Student: The target is UPF0235 protein COU98_01365: MRIFVTAKPDAKQEKIERIDENHFIVWVKEPPIKGKANQAIIKALADFFNLPKSAIQIISGFTSKQKTVEIKCFKMENK

The starting antibody Fv, numbered sequentially along each chain, is: VH: EVKLEESGGGLVQPGGSLKLSCAASGFIFIYSQLSWVRQTPDKRLELVAATEPMEGNTYYPDSVKGRFTISRDRAKNTLYLQMSSLKSEDTAMYYCTRAPNPLVMAFAYWGQGTLVTVSA VL: DIVMTQSQKFMSTSVGDRVTVTCKASQNIDNNLAWYQQKPGQSPKGLIYSASTRQSGVPDRFIGSGSGTDFTLTISNVQSGDLAEYFCQQALQAPLTFGAGTKLELK

Modelled complex:
Amino acid sequence: MRIFVTAKPDAKQEKIERIDENHFIVWVKEPPIKGKANQAIIKALADFFNLPKSAIQIISGFTSKQKTVEIKCFKMENK
Amino acid sequence: EVKLEESGGGLVQPGGSLKLSCAASGFIFIYSQLSWVRQTPDKRLELVAATEPMEGNTYYPDSVKGRFTISRDRAKNTLYLQMSSLKSEDTAMYYCTRAPNPLVMAFAYWGQGTLVTVSA
Amino acid sequence: DIVMTQSQKFMSTSVGDRVTVTCKASQNIDNNLAWYQQKPGQSPKGLIYSASTRQSGVPDRFIGSGSGTDFTLTISNVQSGDLAEYFCQQALQAPLTFGAGTKLELK
Repeated sequence: MRIFVTAKPDAKQEKIERIDENHFIVWVKEPPIKGKANQAIIKALADFFNLPKSAIQIISGFTSKQKTVEIKCFKMENK
Repeated sequence: EVKLEESGGGLVQPGGSLKLSCAASGFIFIYSQLSWVRQTPDKRLELVAATEPMEGNTYYPDSVKGRFTISRDRAKNTLYLQMSSLKSEDTAMYYCTRAPNPLVMAFAYWGQGTLVTVSA
Repeated sequence: DIVMTQSQKFMSTSVGDRVTVTCKASQNIDNNLAWYQQKPGQSPKGLIYSASTRQSGVPDRFIGSGSGTDFTLTISNVQSGDLAEYFCQQALQAPLTFGAGTKLELK
């Protein structure tokens, strides 16, 4: 499933706020250096969904505050 | 606190229909893997319907495929099971369940159950 | 279909004991195994998923182990409230299937 994330780096506290059905604001303490803030966002979302970090992937907006994130879900295969 | 509350069970004749409801609260409904699991009188457990998060695919085992339909009402945070062409072997306690997360298909949370008895 | 076998239908124990409930899958399921507890007159309760991950609120004395085909639920320092039926379930692929249960009783 896909969600949209507005990133807020350099925050005093980590925070996740859901502002729409599939849109989140994610505050992270890490600086807006691309790799650091992105890893913190992945960790915050993984904790929120009770998932391993490997289930969370930024698929667009790597250098943008506006990101699209893919979240792995269990797929029931038809026989 | 996750709450799941089933209703709509009862006594029906073979060939009849019944619609179960599950009122849900304490979690984000659309991100949850939700399911119906039944327990027959001999205590055996069977998954009878599941739905993926974000209105993804539905799943039914062969024992109920074509007879049972799972659905969500997002506005009411309610999960449904429409049952038709009921048979005596459908007699069971029906539980509404929620997975622990979107990736693992286990039944972390269970309601109190609603009894369905199919008898002539 | 993947068959889940709980070879012991009943197990006797005493308060304070350590018991081990077993579950065997008919094929490799990696760590895709869950455990459930059902007390008399109650609905099932999730205990463990992914073979060893305890659900929130489950005491540390419930320990899930195993991978592949052979799995165990170990209950240390058994309490009277642990006297229940225990079910395993494979979470690898549809149809998701359950073991027939193991009932834990007082000696």

Tutor: Every structure and binding outcome here is computed rather than measured.

Student: The first trial pairs heavy Y31F with light A94V. Heavy Y31 contacts target M1, F24 and F49 and hydrogen-bonds to E21's backbone; light A94 grazes target M76 and E77. Can this variant out-bind the start in the predictions?

Tutor: It can, and both mutations stay. Heavy F31 loses the hydrogen bond but adds target I3 and N22, while light V94 makes no lasting contact. This largely nonpolar patch may prefer a ring without a hydroxyl, though neither mutation is tested alone.

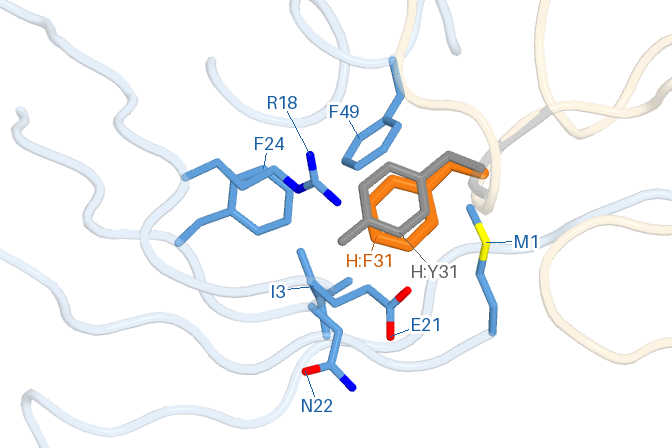
Heavy Y31F near target M1, I3, F24 and F49, with the old side chain gray, the new orange and target residues blue. The close-ups each come from a single predicted structure, whose polar contacts are dashed; the text counts only contacts that most of the models share.

Student: Next come heavy I28P and light D30N. The isoleucine touches target R18, F24 and F48; the aspartate has no steady partner. Is predicted binding poorer than for the best design so far?

Tutor: No, it is comparable, and neither is kept. Heavy P28 retains only target F48, and light N30 stays unengaged, suggesting the lost contacts matter little.

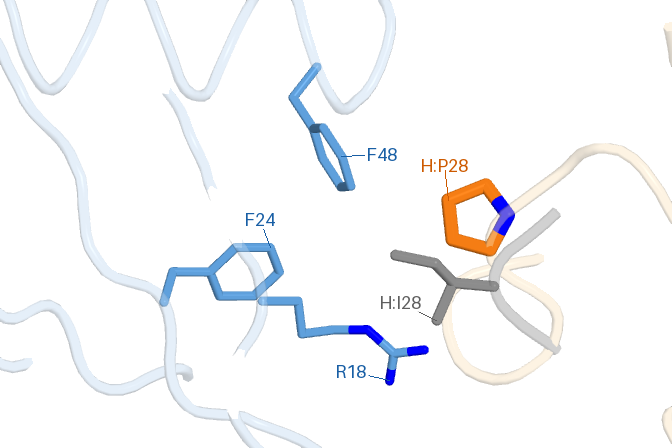
Heavy I28P with target R18, F24 and F48.

Student: Any benefit from heavy F31S with heavy P100D? The ring touches target M1, I3, N22, F24 and F49; the proline's backbone hydrogen-bonds to target N50.

Tutor: None; the pair is a large predicted liability. Heavy S31 keeps only target F49, and heavy D100 just brushes target L51 and P52. Lost ring packing is a plausible cause, but the aspartate may contribute.

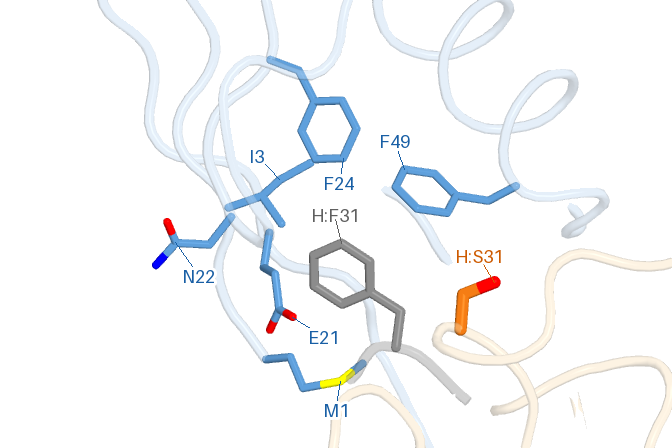
Heavy F31S with target M1, I3, F24 and F49.

Student: Heavy L103 rests against target L51, K72 and C73. Does heavy L103P leave affinity intact?

Tutor: No, predicted affinity drops sharply. No reliable bound arrangement emerges, so the new contacts are unknown. Proline may distort heavy CDR3 while removing leucine's packing.

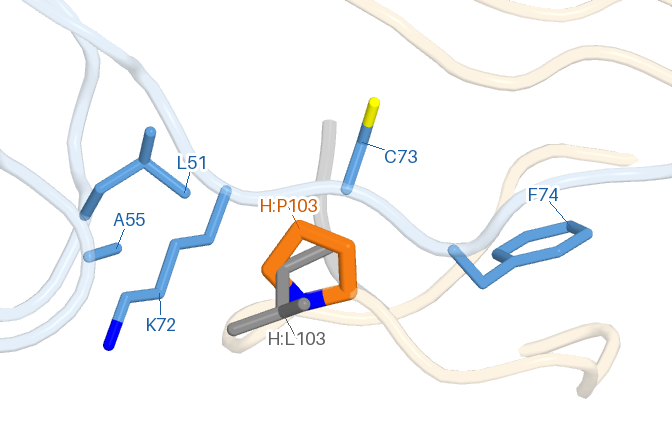
Heavy L103P with target L51, K72 and C73.

Student: Heavy Y59 lies against target M76. I'm curious whether heavy Y59F holds the target more firmly.

Tutor: No, about as firmly in the model, so tyrosine stays. Phenylalanine also meets target M76, suggesting the hydroxyl is dispensable.

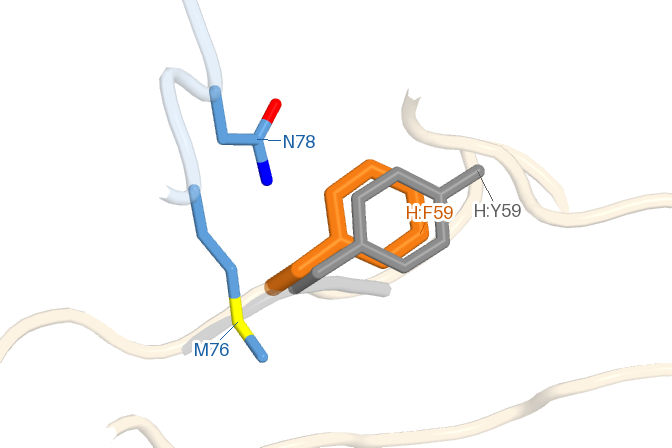
Heavy Y59F with target M76 and N78.

Student: Can heavy N57V with heavy L103P out-bind the best design so far? The asparagine hydrogen-bonds to target N78; the leucine contacts target L51, K72 and C73.

Tutor: No, it is predicted to fall far short, with no trustworthy placement on the target. The proline alone was enough for a large loss, so this says little about the valine.

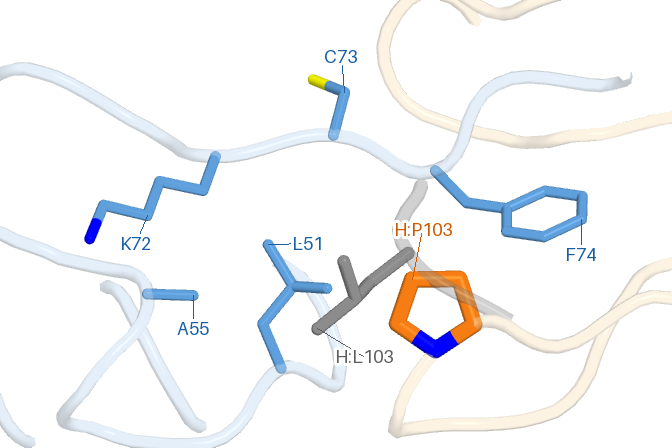
Heavy L103P beside target L51, K72 and C73.

Student: Heavy P100V replaces the proline whose backbone bonds to target N50. Does it bind more poorly?

Tutor: No, it is predicted to bind more strongly, and it is kept. Heavy V100 only grazes target N50, and light Y49 loses its hydrogen bond to that residue. However, heavy M54 gains target N22 and light V94 gains target F74. Removing proline's constraint may let the interface settle differently.

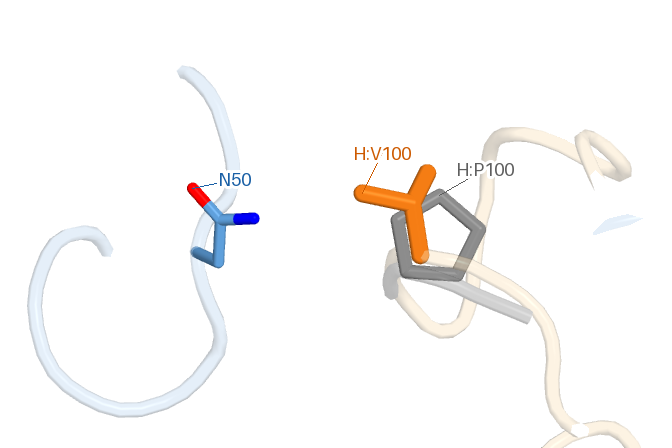
Heavy P100V with target N50.

Student: Any benefit from heavy N57T plus heavy T58S? Both original residues just skim target M76.

Tutor: No predicted benefit, no harm, and neither is adopted. Heavy T57 sits against target M76, while heavy S58 has no stable contact. These positions seem tolerant of modest changes.

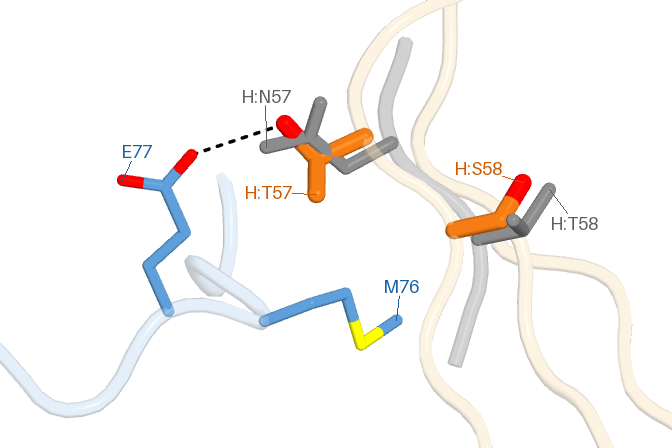
Heavy N57T and T58S with target M76 and E77.

Student: Do heavy F31V and light L96K leave affinity intact? The ring contacts target M1, I3, N22, F24 and F49; the leucine brushes target F74.

Tutor: No, computed affinity falls steeply. Heavy V31 keeps only target M1 and F49. Light K96 leans on target F74, whose backbone loses a hydrogen bond from heavy Q33. Valine may be too small for its patch, and lysine's charge may be costly; their effects cannot be separated.

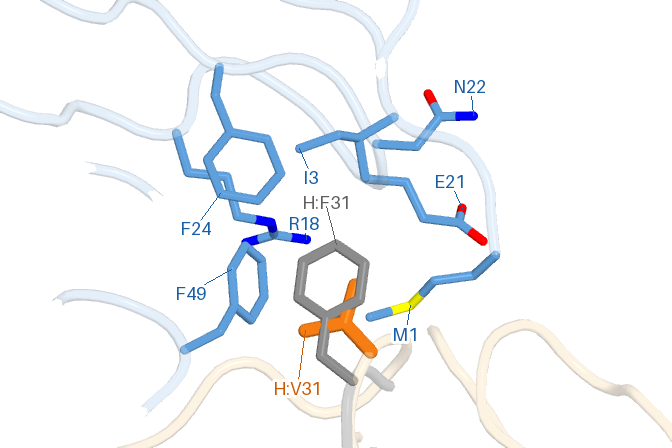
Heavy F31V with target M1, I3, F24 and F49.

Student: I wonder whether heavy N101E with light L96F grips more firmly. The asparagine touches target N50 and L51 and hydrogen-bonds to N50's backbone; the leucine grazes target F74.

Tutor: No, far less firmly by prediction. Heavy E101 loses that bond and scarcely reaches either residue. Light F96 meets target F74, but light V94 loses it. Glutamate cannot donate a hydrogen bond as asparagine's amide does, which may matter, though either mutation could be responsible.

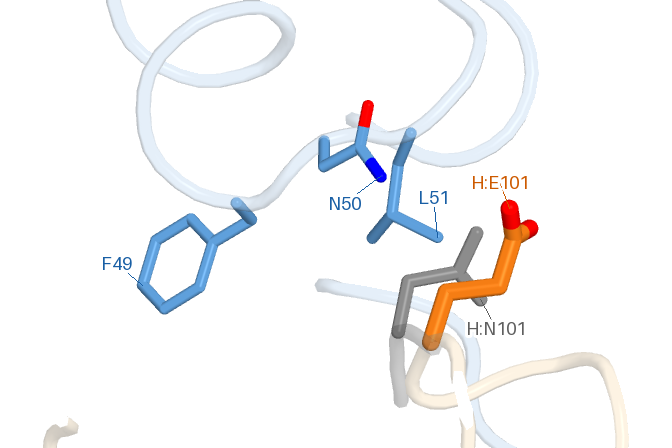
Heavy N101E with target F49, N50 and L51.

Student: Heavy I30 touches target E21. Can heavy I30D out-bind the best design so far?

Tutor: No, it ties in the predictions and is set aside. Heavy D30 forms a salt bridge with target R18, but heavy I28 loses R18, and heavy M54 trades target M1 and N22 for E21. Gains and losses may cancel.

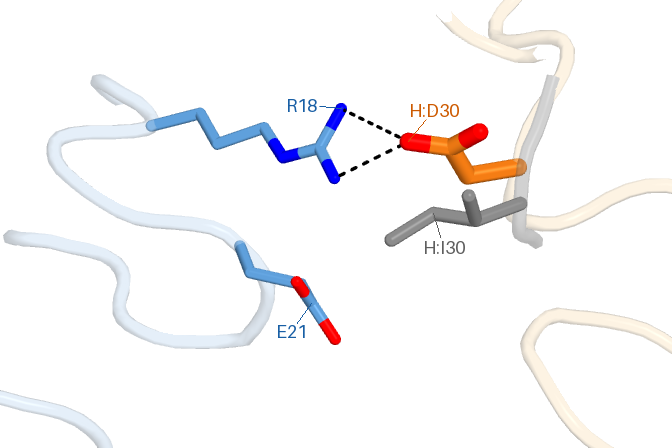
Heavy I30D with target R18 and E21.

Student: Heavy I28 now contacts target R18 and F48. Does heavy I28V bind more poorly?

Tutor: No, modelled binding is comparable, and isoleucine stays. The shorter valine keeps only target R18, so the F48 contact appears expendable.

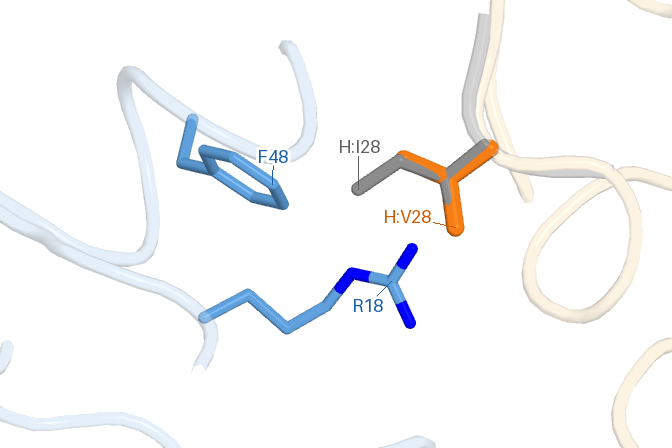
Heavy I28V with target R18 and F48.

Student: Any benefit from heavy I30D with heavy P102L? The isoleucine touches target E21; the proline contacts target M1 and L51 and shares a backbone hydrogen bond with target F74.

Tutor: Yes, a predicted benefit, and both are carried forward. Heavy D30 forms its salt bridge with target R18. Heavy L102 keeps the backbone bond and lies against target L51 and C73. Since the aspartate alone tied, leucine probably drives the gain, perhaps through a better nonpolar fit, though the two could cooperate.

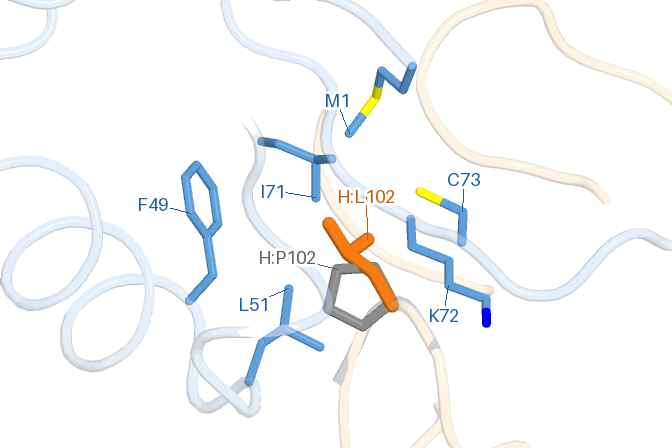
Heavy P102L with target M1, L51 and C73.

Student: Do heavy I28H and heavy L102N leave affinity intact? The isoleucine touches target R18 and F48; the leucine contacts target L51 and C73 and bonds to F74 through the backbone.

Tutor: No, predicted affinity drops greatly. Heavy H28 keeps only target F48. Heavy N102 retains leucine's partners and adds hydrogen bonds to the backbone of target F49 and N50, yet heavy F31 loses target M1 and I3. A polar residue here may disturb neighboring packing, although the histidine could share the blame.

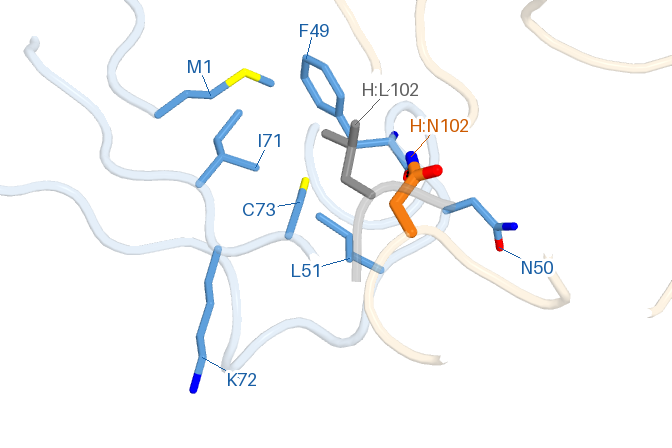
Heavy L102N with target F49, N50, L51 and C73.

Student: Light L96 skims target F74. I'm curious whether light L96N leaves the target bound more firmly.

Tutor: No, about as firmly in the model, so leucine stays. Asparagine also just skims target F74, suggesting a peripheral position.

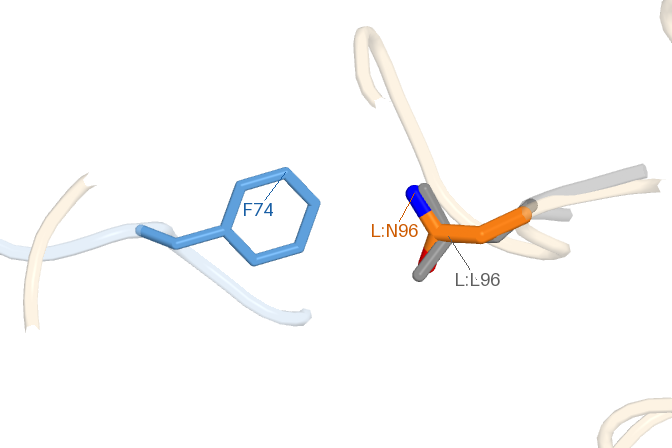
Light L96N with target F74.

Student: Which design is best overall?

Tutor: The one carrying heavy I30D, Y31F, P100V and P102L with light A94V, predicted to bind far better than the start: VH: EVKLEESGGGLVQPGGSLKLSCAASGFIFDFSQLSWVRQTPDKRLELVAATEPMEGNTYYPDSVKGRFTISRDRAKNTLYLQMSSLKSEDTAMYYCTRAVNLLVMAFAYWGQGTLVTVSA VL: DIVMTQSQKFMSTSVGDRVTVTCKASQNIDNNLAWYQQKPGQSPKGLIYSASTRQSGVPDRFIGSGSGTDFTLTISNVQSGDLAEYFCQQALQVPLTFGAGTKLELK

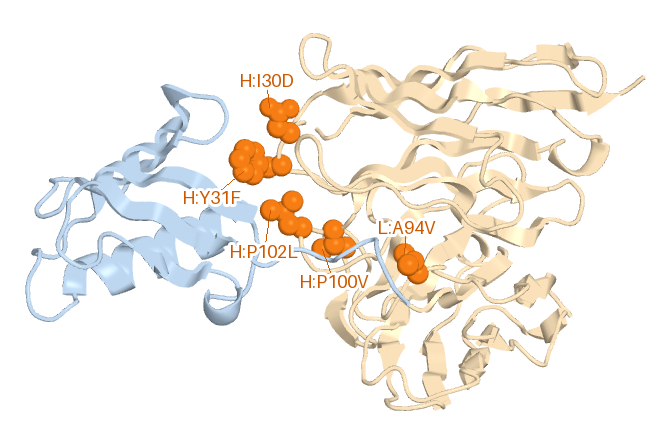
The whole final complex, target pale blue and binder pale orange, with side chains that differ from the start as orange spheres.

Student: What does this target want from a binder?

Tutor: The predictions favor nonpolar packing supported by hydrogen bonds to the target's backbone. That means phenylalanine at heavy 31 against target M1, I3, F24 and F49, and leucines at heavy 102 and 103 along target L51, K72 and C73. They favor valine over proline at heavy 100, and retaining heavy N101 for its bond to target N50. Heavy M105 and light V94 cover target F74 and M76, though their individual worth is untested.

Heavy 28, 30, 57, 58 and 59 and light 96 each tolerate some change. The predictions argue most clearly against proline at heavy 103. From paired mutations only, they also caution against small residues at heavy 31, acidic ones at heavy 100 or 101, and a polar one at heavy 102, even when it adds hydrogen bonds.